The target was a type II toxin-antitoxin system RelE/ParE family toxin from Roseateles.

Target sequence: MAAPVYVVEGFRRWMRKQPLRELDLCRAVAEMTRGLVDADLGSGLVKKRIGRSGAGKRSGYRVLVARRNEGPWFFVEGYAKNQQGNVEGAELRAFQRYGLALMTMSSPELLAAVGQGKLKEVNCDEETEVSAGQANPARGAAVA

Starting binder sequence: MDLFEKIASFEEFLSMPPETIEKPLKKRKKLTPDEEKFIRLRDRARGFIKAFLSLLKMGAISEEIVEELVDELLEEAEKILKRIREEE

Predicted structure:
Amino acid sequence: MAAPVYVVEGFRRWMRKQPLRELDLCRAVAEMTRGLVDADLGSGLVKKRIGRSGAGKRSGYRVLVARRNEGPWFFVEGYAKNQQGNVEGAELRAFQRYGLALMTMSSPELLAAVGQGKLKEVNCDEETEVSAGQANPARGAAVA
Amino acid sequence: MDLFEKIASFEEFLSMPPETIEKPLKKRKKLTPDEEKFIRLRDRARGFIKAFLSLLKMGAISEEIVEELVDELLEEAEKILKRIREEE
């Protein structure tokens, strides 16, 4: 069962200014589920490279993502590589506490936050491959 | 000073950049590393305050923790400004 993926309001605003899609976040979640992160920043916060993959090179964005165990994923910050090196000091502690607070929210609280526009849920579920229709194609193959 | 007064002071502090910062913030002037740090901290602090107030209203974070975080962010901002003033 896939864990929910959320973006915070500030991340969503930043993301709209970039050539990034929600699919790129879902790809990052799949990679992080396999343990592929760029740095463990402590307290459930990780740094992950993302970009719009395709025929060309990745764009070089970084995201800070909070998660603990098998709980929801929270994208809390994003920036381009050329804008900043490592996040440290008071800013790091603030992101760690932000992530911790998000990770302690109950499902009703998360639903309310989504309804208020403070979080947005990213749908990373693949469409279920459903055998649409139960048609029985009658195939009389009398091949001689 | 209670938490909400502290937050208001912090927002006012970050919204009124120091005199030495305003001159280097012109778009054509190259910023020093500390000036870039201050602008980044200012923009993030505004976002943090909005986020923390939302979490506080939901009960997902305590007033004590928010106060500590605001104090740390303000202290870092003041240290950066002190370095910038000493370089000018």

Every structure here was predicted, and every change in binding was computed from those structures rather than measured.

## Candidate 1

The binder edits L41N, R44Q, A60L and L69M were predicted to destabilize the complex severely relative to the starting design. Binder R44 had formed salt bridges with target E77 and E91, hydrogen-bonded to Q84 and rested against F95. Neutral glutamine cannot form those salt bridges, a plausible cost, but the candidate had no reliable placement from which to read new contacts. The starting design was kept.

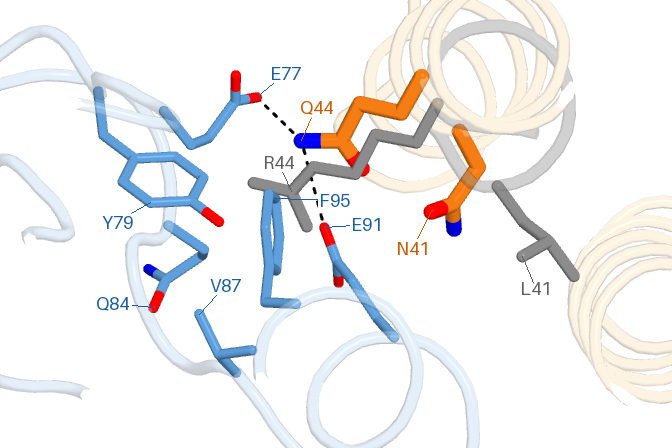
Binder edits R44Q and L41N near target E77, Q84, E91 and F95, with old side chains in gray, new ones in orange and target residues in blue. Dashes in these pictures mark polar contacts in a single prediction; the discussion ignores those that don't recur across predictions.

## Candidate 2

With R40H and R44W, computed binding went down from the starting level. Binder H40 made a hydrogen bond to target E91 where arginine had made a salt bridge. Binder W44 lay against target E91, A94 and F95 but lacked arginine's salt bridges and its hydrogen bond to Q84. Aromatic bulk appeared to be a poor substitute for positive charge beside this acidic patch.

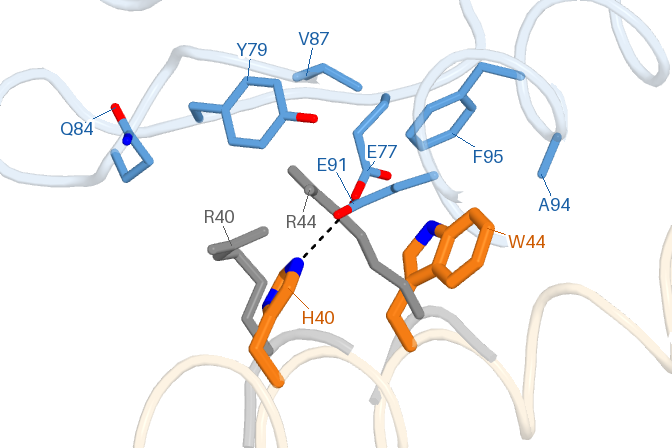
Binder edits R44W and R40H with target E77, Q84, E91, A94 and F95.

## Candidate 3

The pair R44H and K50Y came out far behind the starting design in the prediction. Binder H44 still reached target E77 and E91, but through hydrogen bonds instead of salt bridges, as expected of a mostly neutral side chain. K50Y removed a positive charge near target R13, which the tyrosine only grazed. Neither that relief nor new salt bridges elsewhere appeared to compensate.

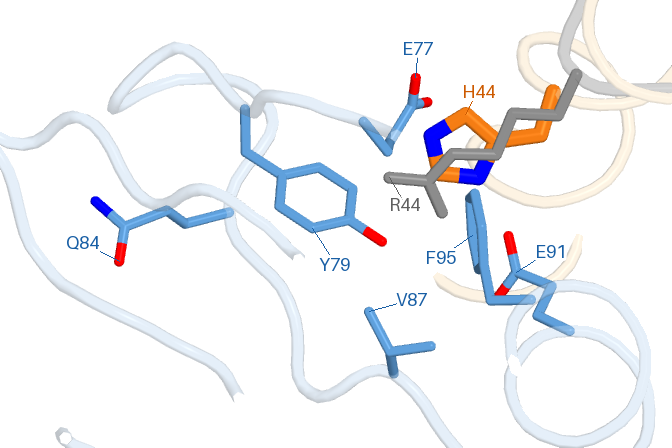
Binder edit R44H with target E77, Q84, E91 and F95.

## Candidate 4

F48Y and I61W were computed to be strongly unfavorable, leaving the starting design in place. Binder F48 had nestled against target A94 and F95, and binder I61, in a loop, against target A101. The candidate could not be positioned with confidence. A hydroxyl in a nonpolar contact or an oversized ring in the loop could each have spoiled the fit.

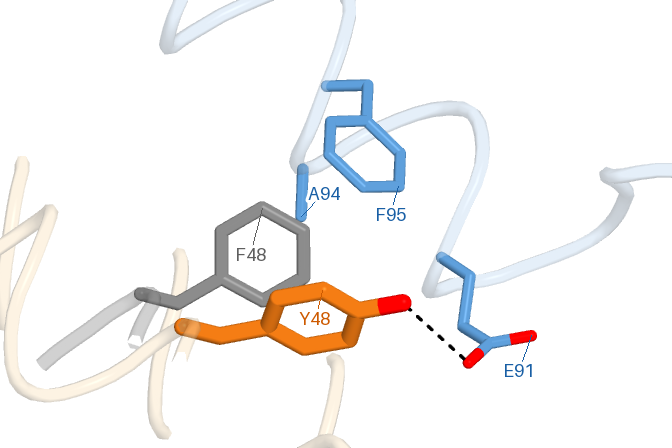
Binder edit F48Y with target E91, A94 and F95.

## Candidate 5

After L41A, R44D, K50E and I65M were applied to the starting design, the modelled interface deteriorated sharply. No dependable binding arrangement emerged. In the earlier geometry, binder D44 would have faced target E77 and E91, presumably turning attraction into repulsion, while binder A41 would have offered target E91 less surface than leucine had.

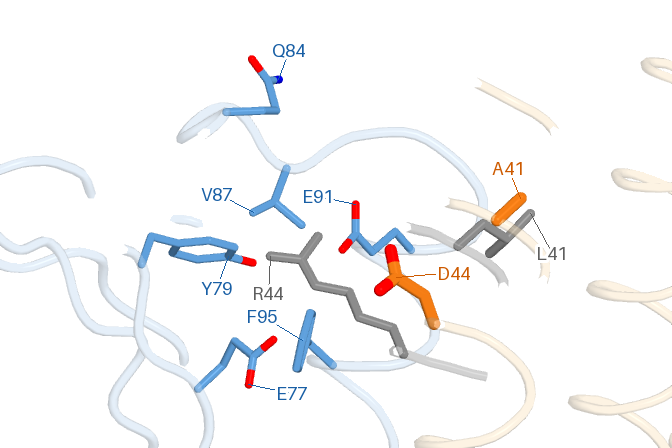
Binder edits R44D and L41A with target E77, Q84, E91 and F95.

## Candidate 6

F48E with L69I sent computed binding far below that of the starting design. Binder L69 had touched target A94 and R97, and isoleucine at least preserved its nonpolar character. F48E seemed the likelier problem, putting a carboxylate where a ring had covered target A94 and F95, close to acidic E91. The new complex was too uncertain to confirm this.

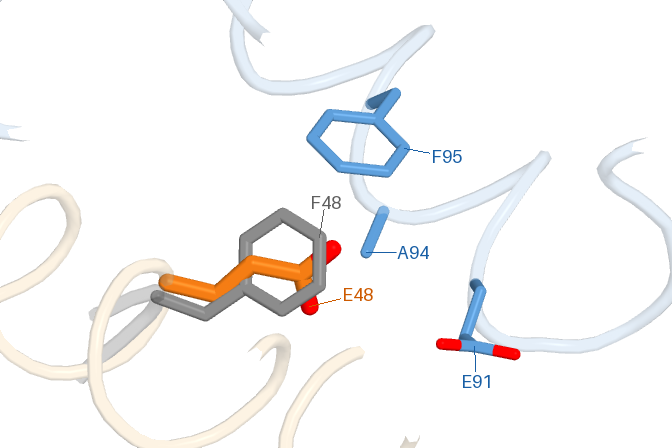
Binder edit F48E, laid onto the earlier design's pose, with target E91, A94 and F95.

## Candidate 7

Together, L41I, F48M, L55W and A60L were predicted to destabilize the starting complex greatly. All four positions stayed hydrophobic, yet the binder found no convincing position on the target. Shape may have mattered: methionine lacked the flat ring of binder F48, and tryptophan needed more room than binder L55 had occupied against target Y98 and A101.

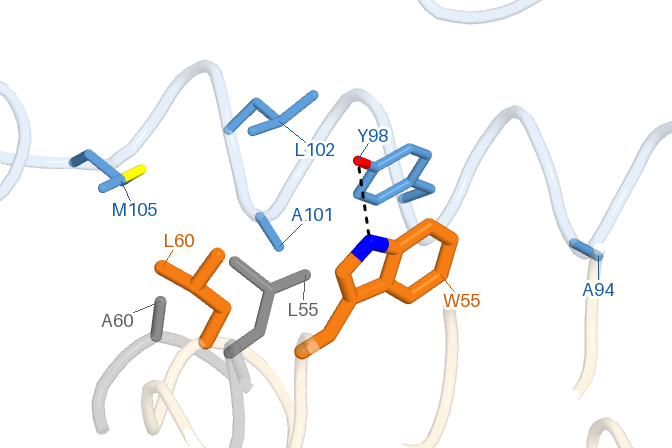
Binder edits L55W and A60L with target Y98, A101, L102 and M105.

## Candidate 8

The candidate carrying F52I, A60D, I61W and I65Q fell far behind in the prediction, so the starting design remained the best so far. Binder F52 had leaned on target A94 and Y98, while binder I61 and I65 had met target A101 and R97, respectively. The edits removed one ring, added a larger one and introduced polar groups along this largely nonpolar stretch. Without a trustworthy placement, the cause stayed unresolved.

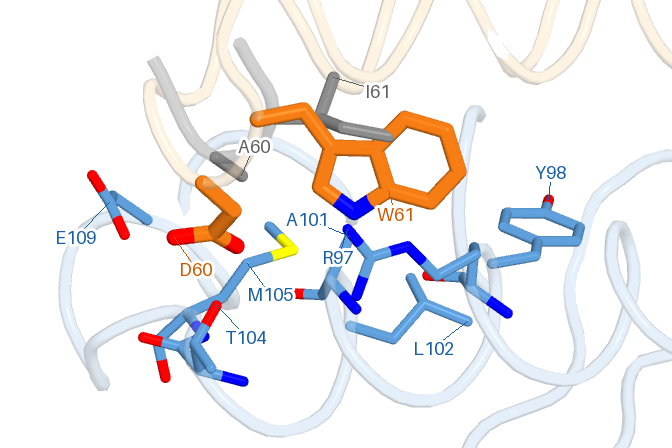
Binder edits I61W and A60D, laid onto the earlier design's pose, with target R97, A101, T104, M105 and E109.

## Candidate 9

With G47N and S54D, the modelled interface improved over the starting design. Binder G47 had made no consistent contact, whereas N47 hydrogen-bonded to target R13. Binder D54 kept serine's contact with target K118 and added a salt bridge to it, although it also sat near the like charge of target E9. The new polar pairings plausibly outweighed that repulsion, but their separate contributions were unknown. Both edits were carried forward.

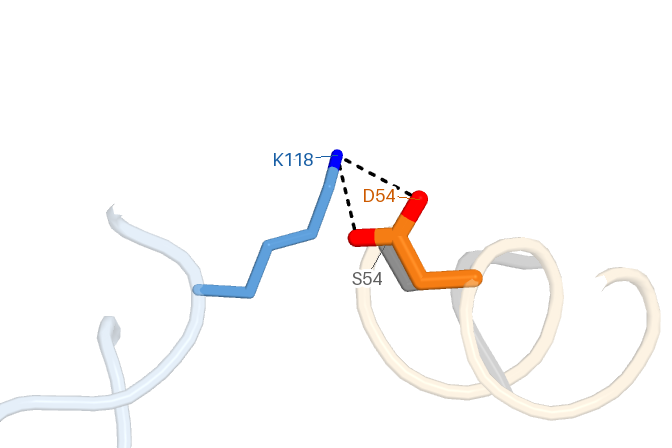
Binder edit S54D with target K118.

## Candidate 10

Adding F48W, E72D, L73I and E76D to candidate 9 was computed to be unfavorable. Binder W48 touched target A94, F95 and Y98, as phenylalanine had in that design. Binder D72 formed salt bridges with target R93 and R97, and binder D76 hydrogen-bonded to the backbone of target A90. However, binder R40 and R44 lost contacts with target Q84, as did binder L41 with target E91. The larger ring may have disturbed these neighbors, though the mixed gains and losses gave no clear explanation.

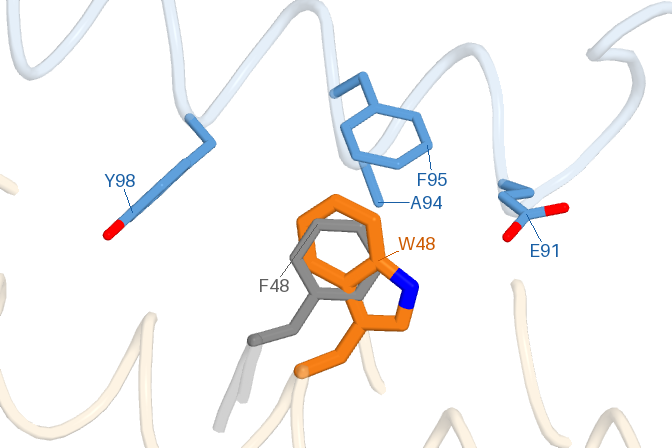
Binder edit F48W with target E91, A94, F95 and Y98.

## Candidate 11

The set L41H, A60K, I65E and L69I came out ahead of candidate 9 in the prediction. Binder A60 had touched target A101; the longer K60 lay along target T104 and M105, hydrogen-bonded to the T104 backbone and formed a salt bridge with E109. Lysine suited this site chemically, with a nonpolar stem and a charged tip. Binder H41 kept leucine's contact with target E91 and added a hydrogen bond.

Binder E65 only brushed target R97, which gained a salt bridge from binder E68, while binder I69 stayed against R97 but left target A94. No edit was isolated, and all four were carried into the new best design so far.

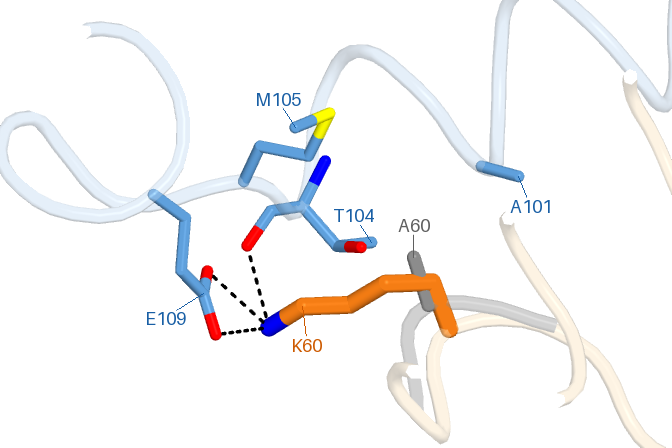
Binder edit A60K with target A101, T104, M105 and E109.

## Candidate 12

F52I, M58K, K60S and L73I drove computed binding steeply down from candidate 11. The new interface could not be modelled reliably. Serine had neither the reach nor the charge that binder K60 had used at target E109, and isoleucine lacked the ring that binder F52 had spread over target A94, R97 and Y98. M58K also put a charge where methionine had met target M105. Any of these could have contributed.

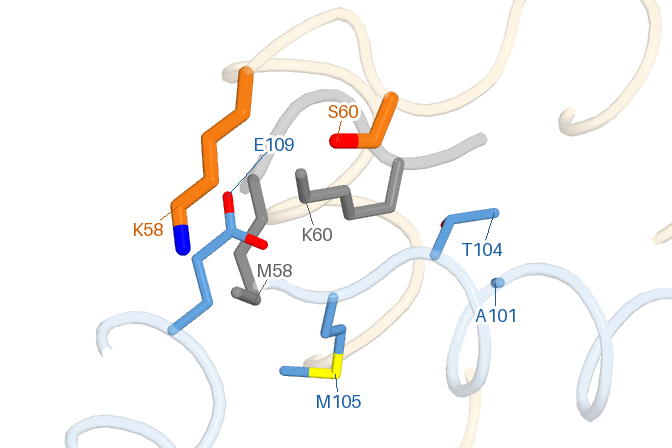
Binder edits K60S and M58K with target A101, T104, M105 and E109.

## Candidate 13

R44Q, D54G, E72D and E76R were predicted to destabilize the complex relative to candidate 11. Binder Q44 made only a hydrogen bond to target E77 in place of arginine's network, and binder G54 gave up the salt bridge to target K118. Binder D72 still paired with target R93, and binder R76 formed a new salt bridge with target E91. Reaching E91 from another helix apparently did not repay the losses.

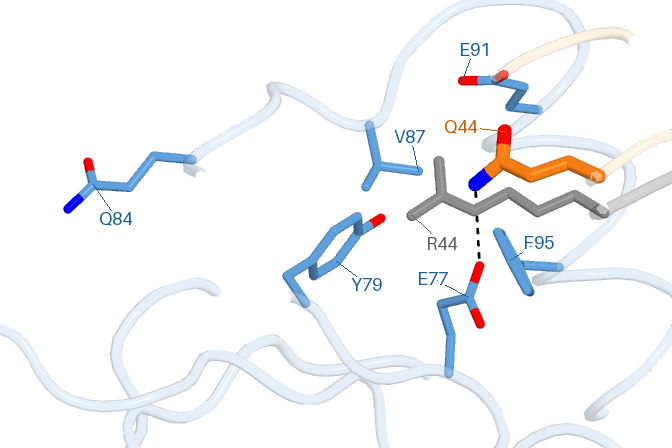
Binder edit R44Q with target E77, Q84, E91 and F95.

## Candidate 14

D2N and T20G left computed binding essentially unchanged. Both positions lay in binder loops and had no persistent contact with the target before or after editing, which fit the neutral result. Candidate 11 remained the best design so far.

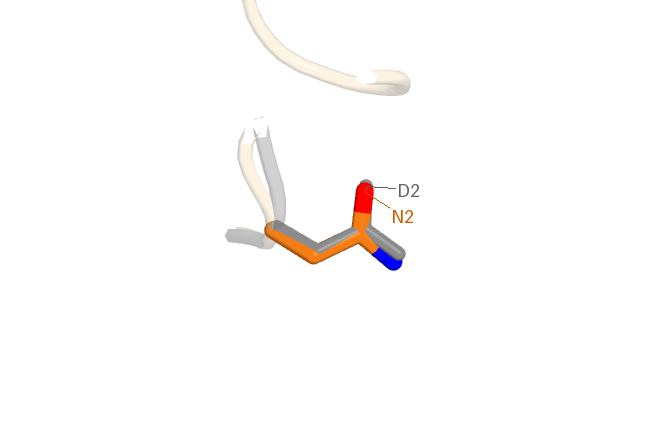
Binder edit D2N, with no target residue close enough to be drawn.

## Candidate 15

With F52Y, L55Y, I69V and L73F, the modelled interface deteriorated greatly from candidate 11. Binder Y52 hydrogen-bonded to the backbone of target A94 and stayed against Y98, but no longer fitted closely against A94 or R97. Binder Y55 also kept target Y98 while exchanging A101 for L102. Binder V69 retained target R97, and F73 met target E91 and A94 instead of A90. Larger side chains may have shifted the fit, though the contacts did not explain the size of the drop.

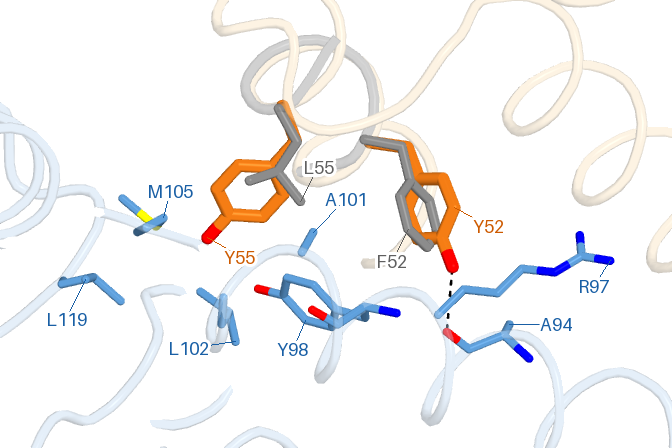
Binder edits L55Y and F52Y with target A94, R97, Y98, A101 and L102.

## Candidate 16

H41R and L55G were computed to be highly unfavorable against candidate 11. Binder R41 formed a salt bridge with target E91, a reasonable pairing, but binder G55 lost leucine's contacts with target Y98 and A101. Salt bridges from binder K50 to target E9 and binder E68 to target R97 also disappeared. Glycine seemed the likelier cause, since it removed hydrophobic surface and tends to loosen helices.

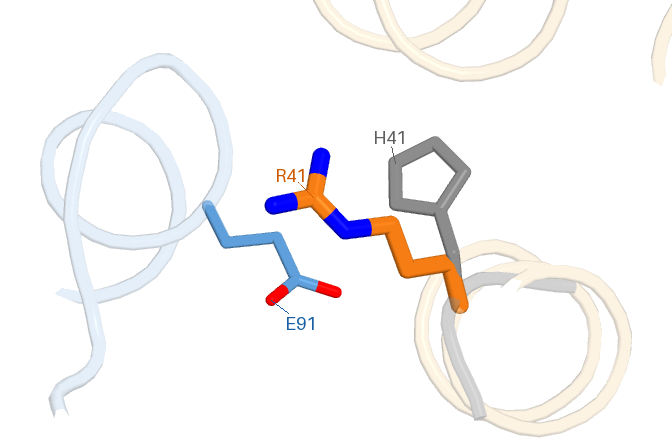
Binder edit H41R with target E91.

## Candidate 17

The combination H41R, F52L, D54G and E65K came out far behind candidate 11 in the prediction. Its position on the target was uncertain. Judging from the old contacts, F52L removed the ring beside target Y98, D54G removed the partner of target K118, and E65K put a positive charge near target R97. H41R again came with other edits, so its own effect was unknown.

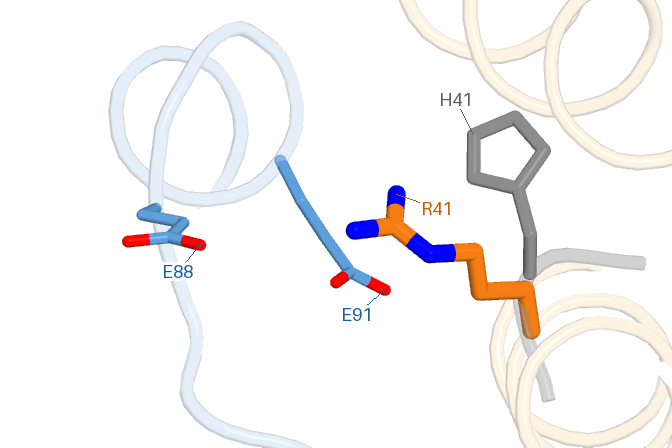
Binder edit H41R with target E88 and E91.

## Candidate 18

After R44A, F48K, F52Y and E76A, computed binding fell far below that of candidate 11. No credible arrangement of the complex was found. Alanine erased the salt bridges from binder R44 to target E77 and E91, while both binder phenylalanines over target A94 became more polar residues. The charged and hydrophobic parts of the interface probably suffered together.

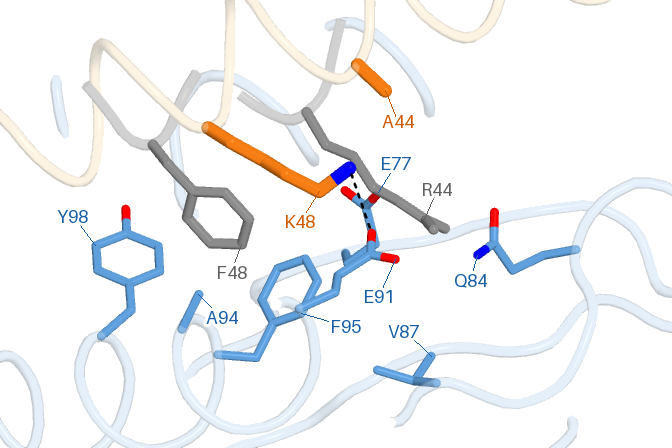
Binder edits F48K and R44A with target E77, E91, A94, F95 and Y98.

## The resulting design

Candidate 11 was the best overall and came out far ahead of the starting design in the prediction. It carried L41H, G47N, S54D, A60K, I65E and L69I.

Final binder sequence: MDLFEKIASFEEFLSMPPETIEKPLKKRKKLTPDEEKFIRHRDRARNFIKAFLDLLKMGKISEEEVEEIVDELLEEAEKILKRIREEE

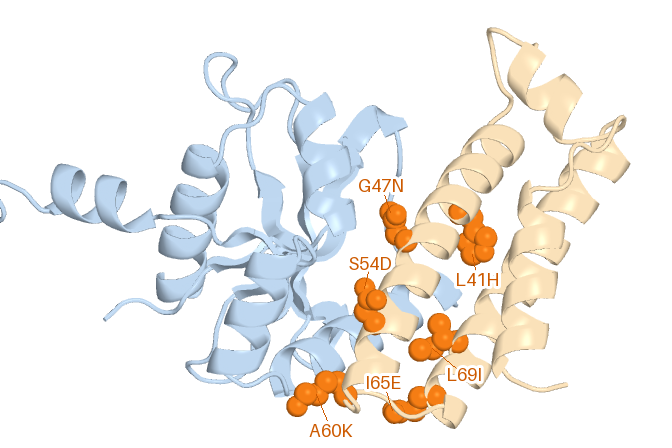
The whole final complex, with the target in pale blue, the binder in pale orange and side chains that differ from the start as orange spheres.

## What the predictions favored

The predictions favored keeping the central contacts of the binder's third helix. Binder R44 supplied a long, positive side chain to target E77 and E91. Binder F48, F52 and L55 supplied phenyl rings and a medium aliphatic side chain to the surface formed by target A94, F95, Y98 and A101. Every candidate that altered one of these binder positions fell behind, although each also carried other edits.

The computed gains came with polar partners around that center: binder H41 for target E91, binder N47 for target R13, acidic binder D54 for target K118, and long, basic binder K60 for target T104 and E109. On the fourth helix, binder E68 and E72 paired with target R97 and R93, supported by the aliphatic binder residues I69 and L73.

The predictions argued against removing the binder's positive charge at 44, resizing or adding polarity to 48, 52 and 55, placing tryptophan at 61, or putting glycine at 54 or 55. They favored an intact hydrophobic center with complementary charges and hydrogen bonds along its edges.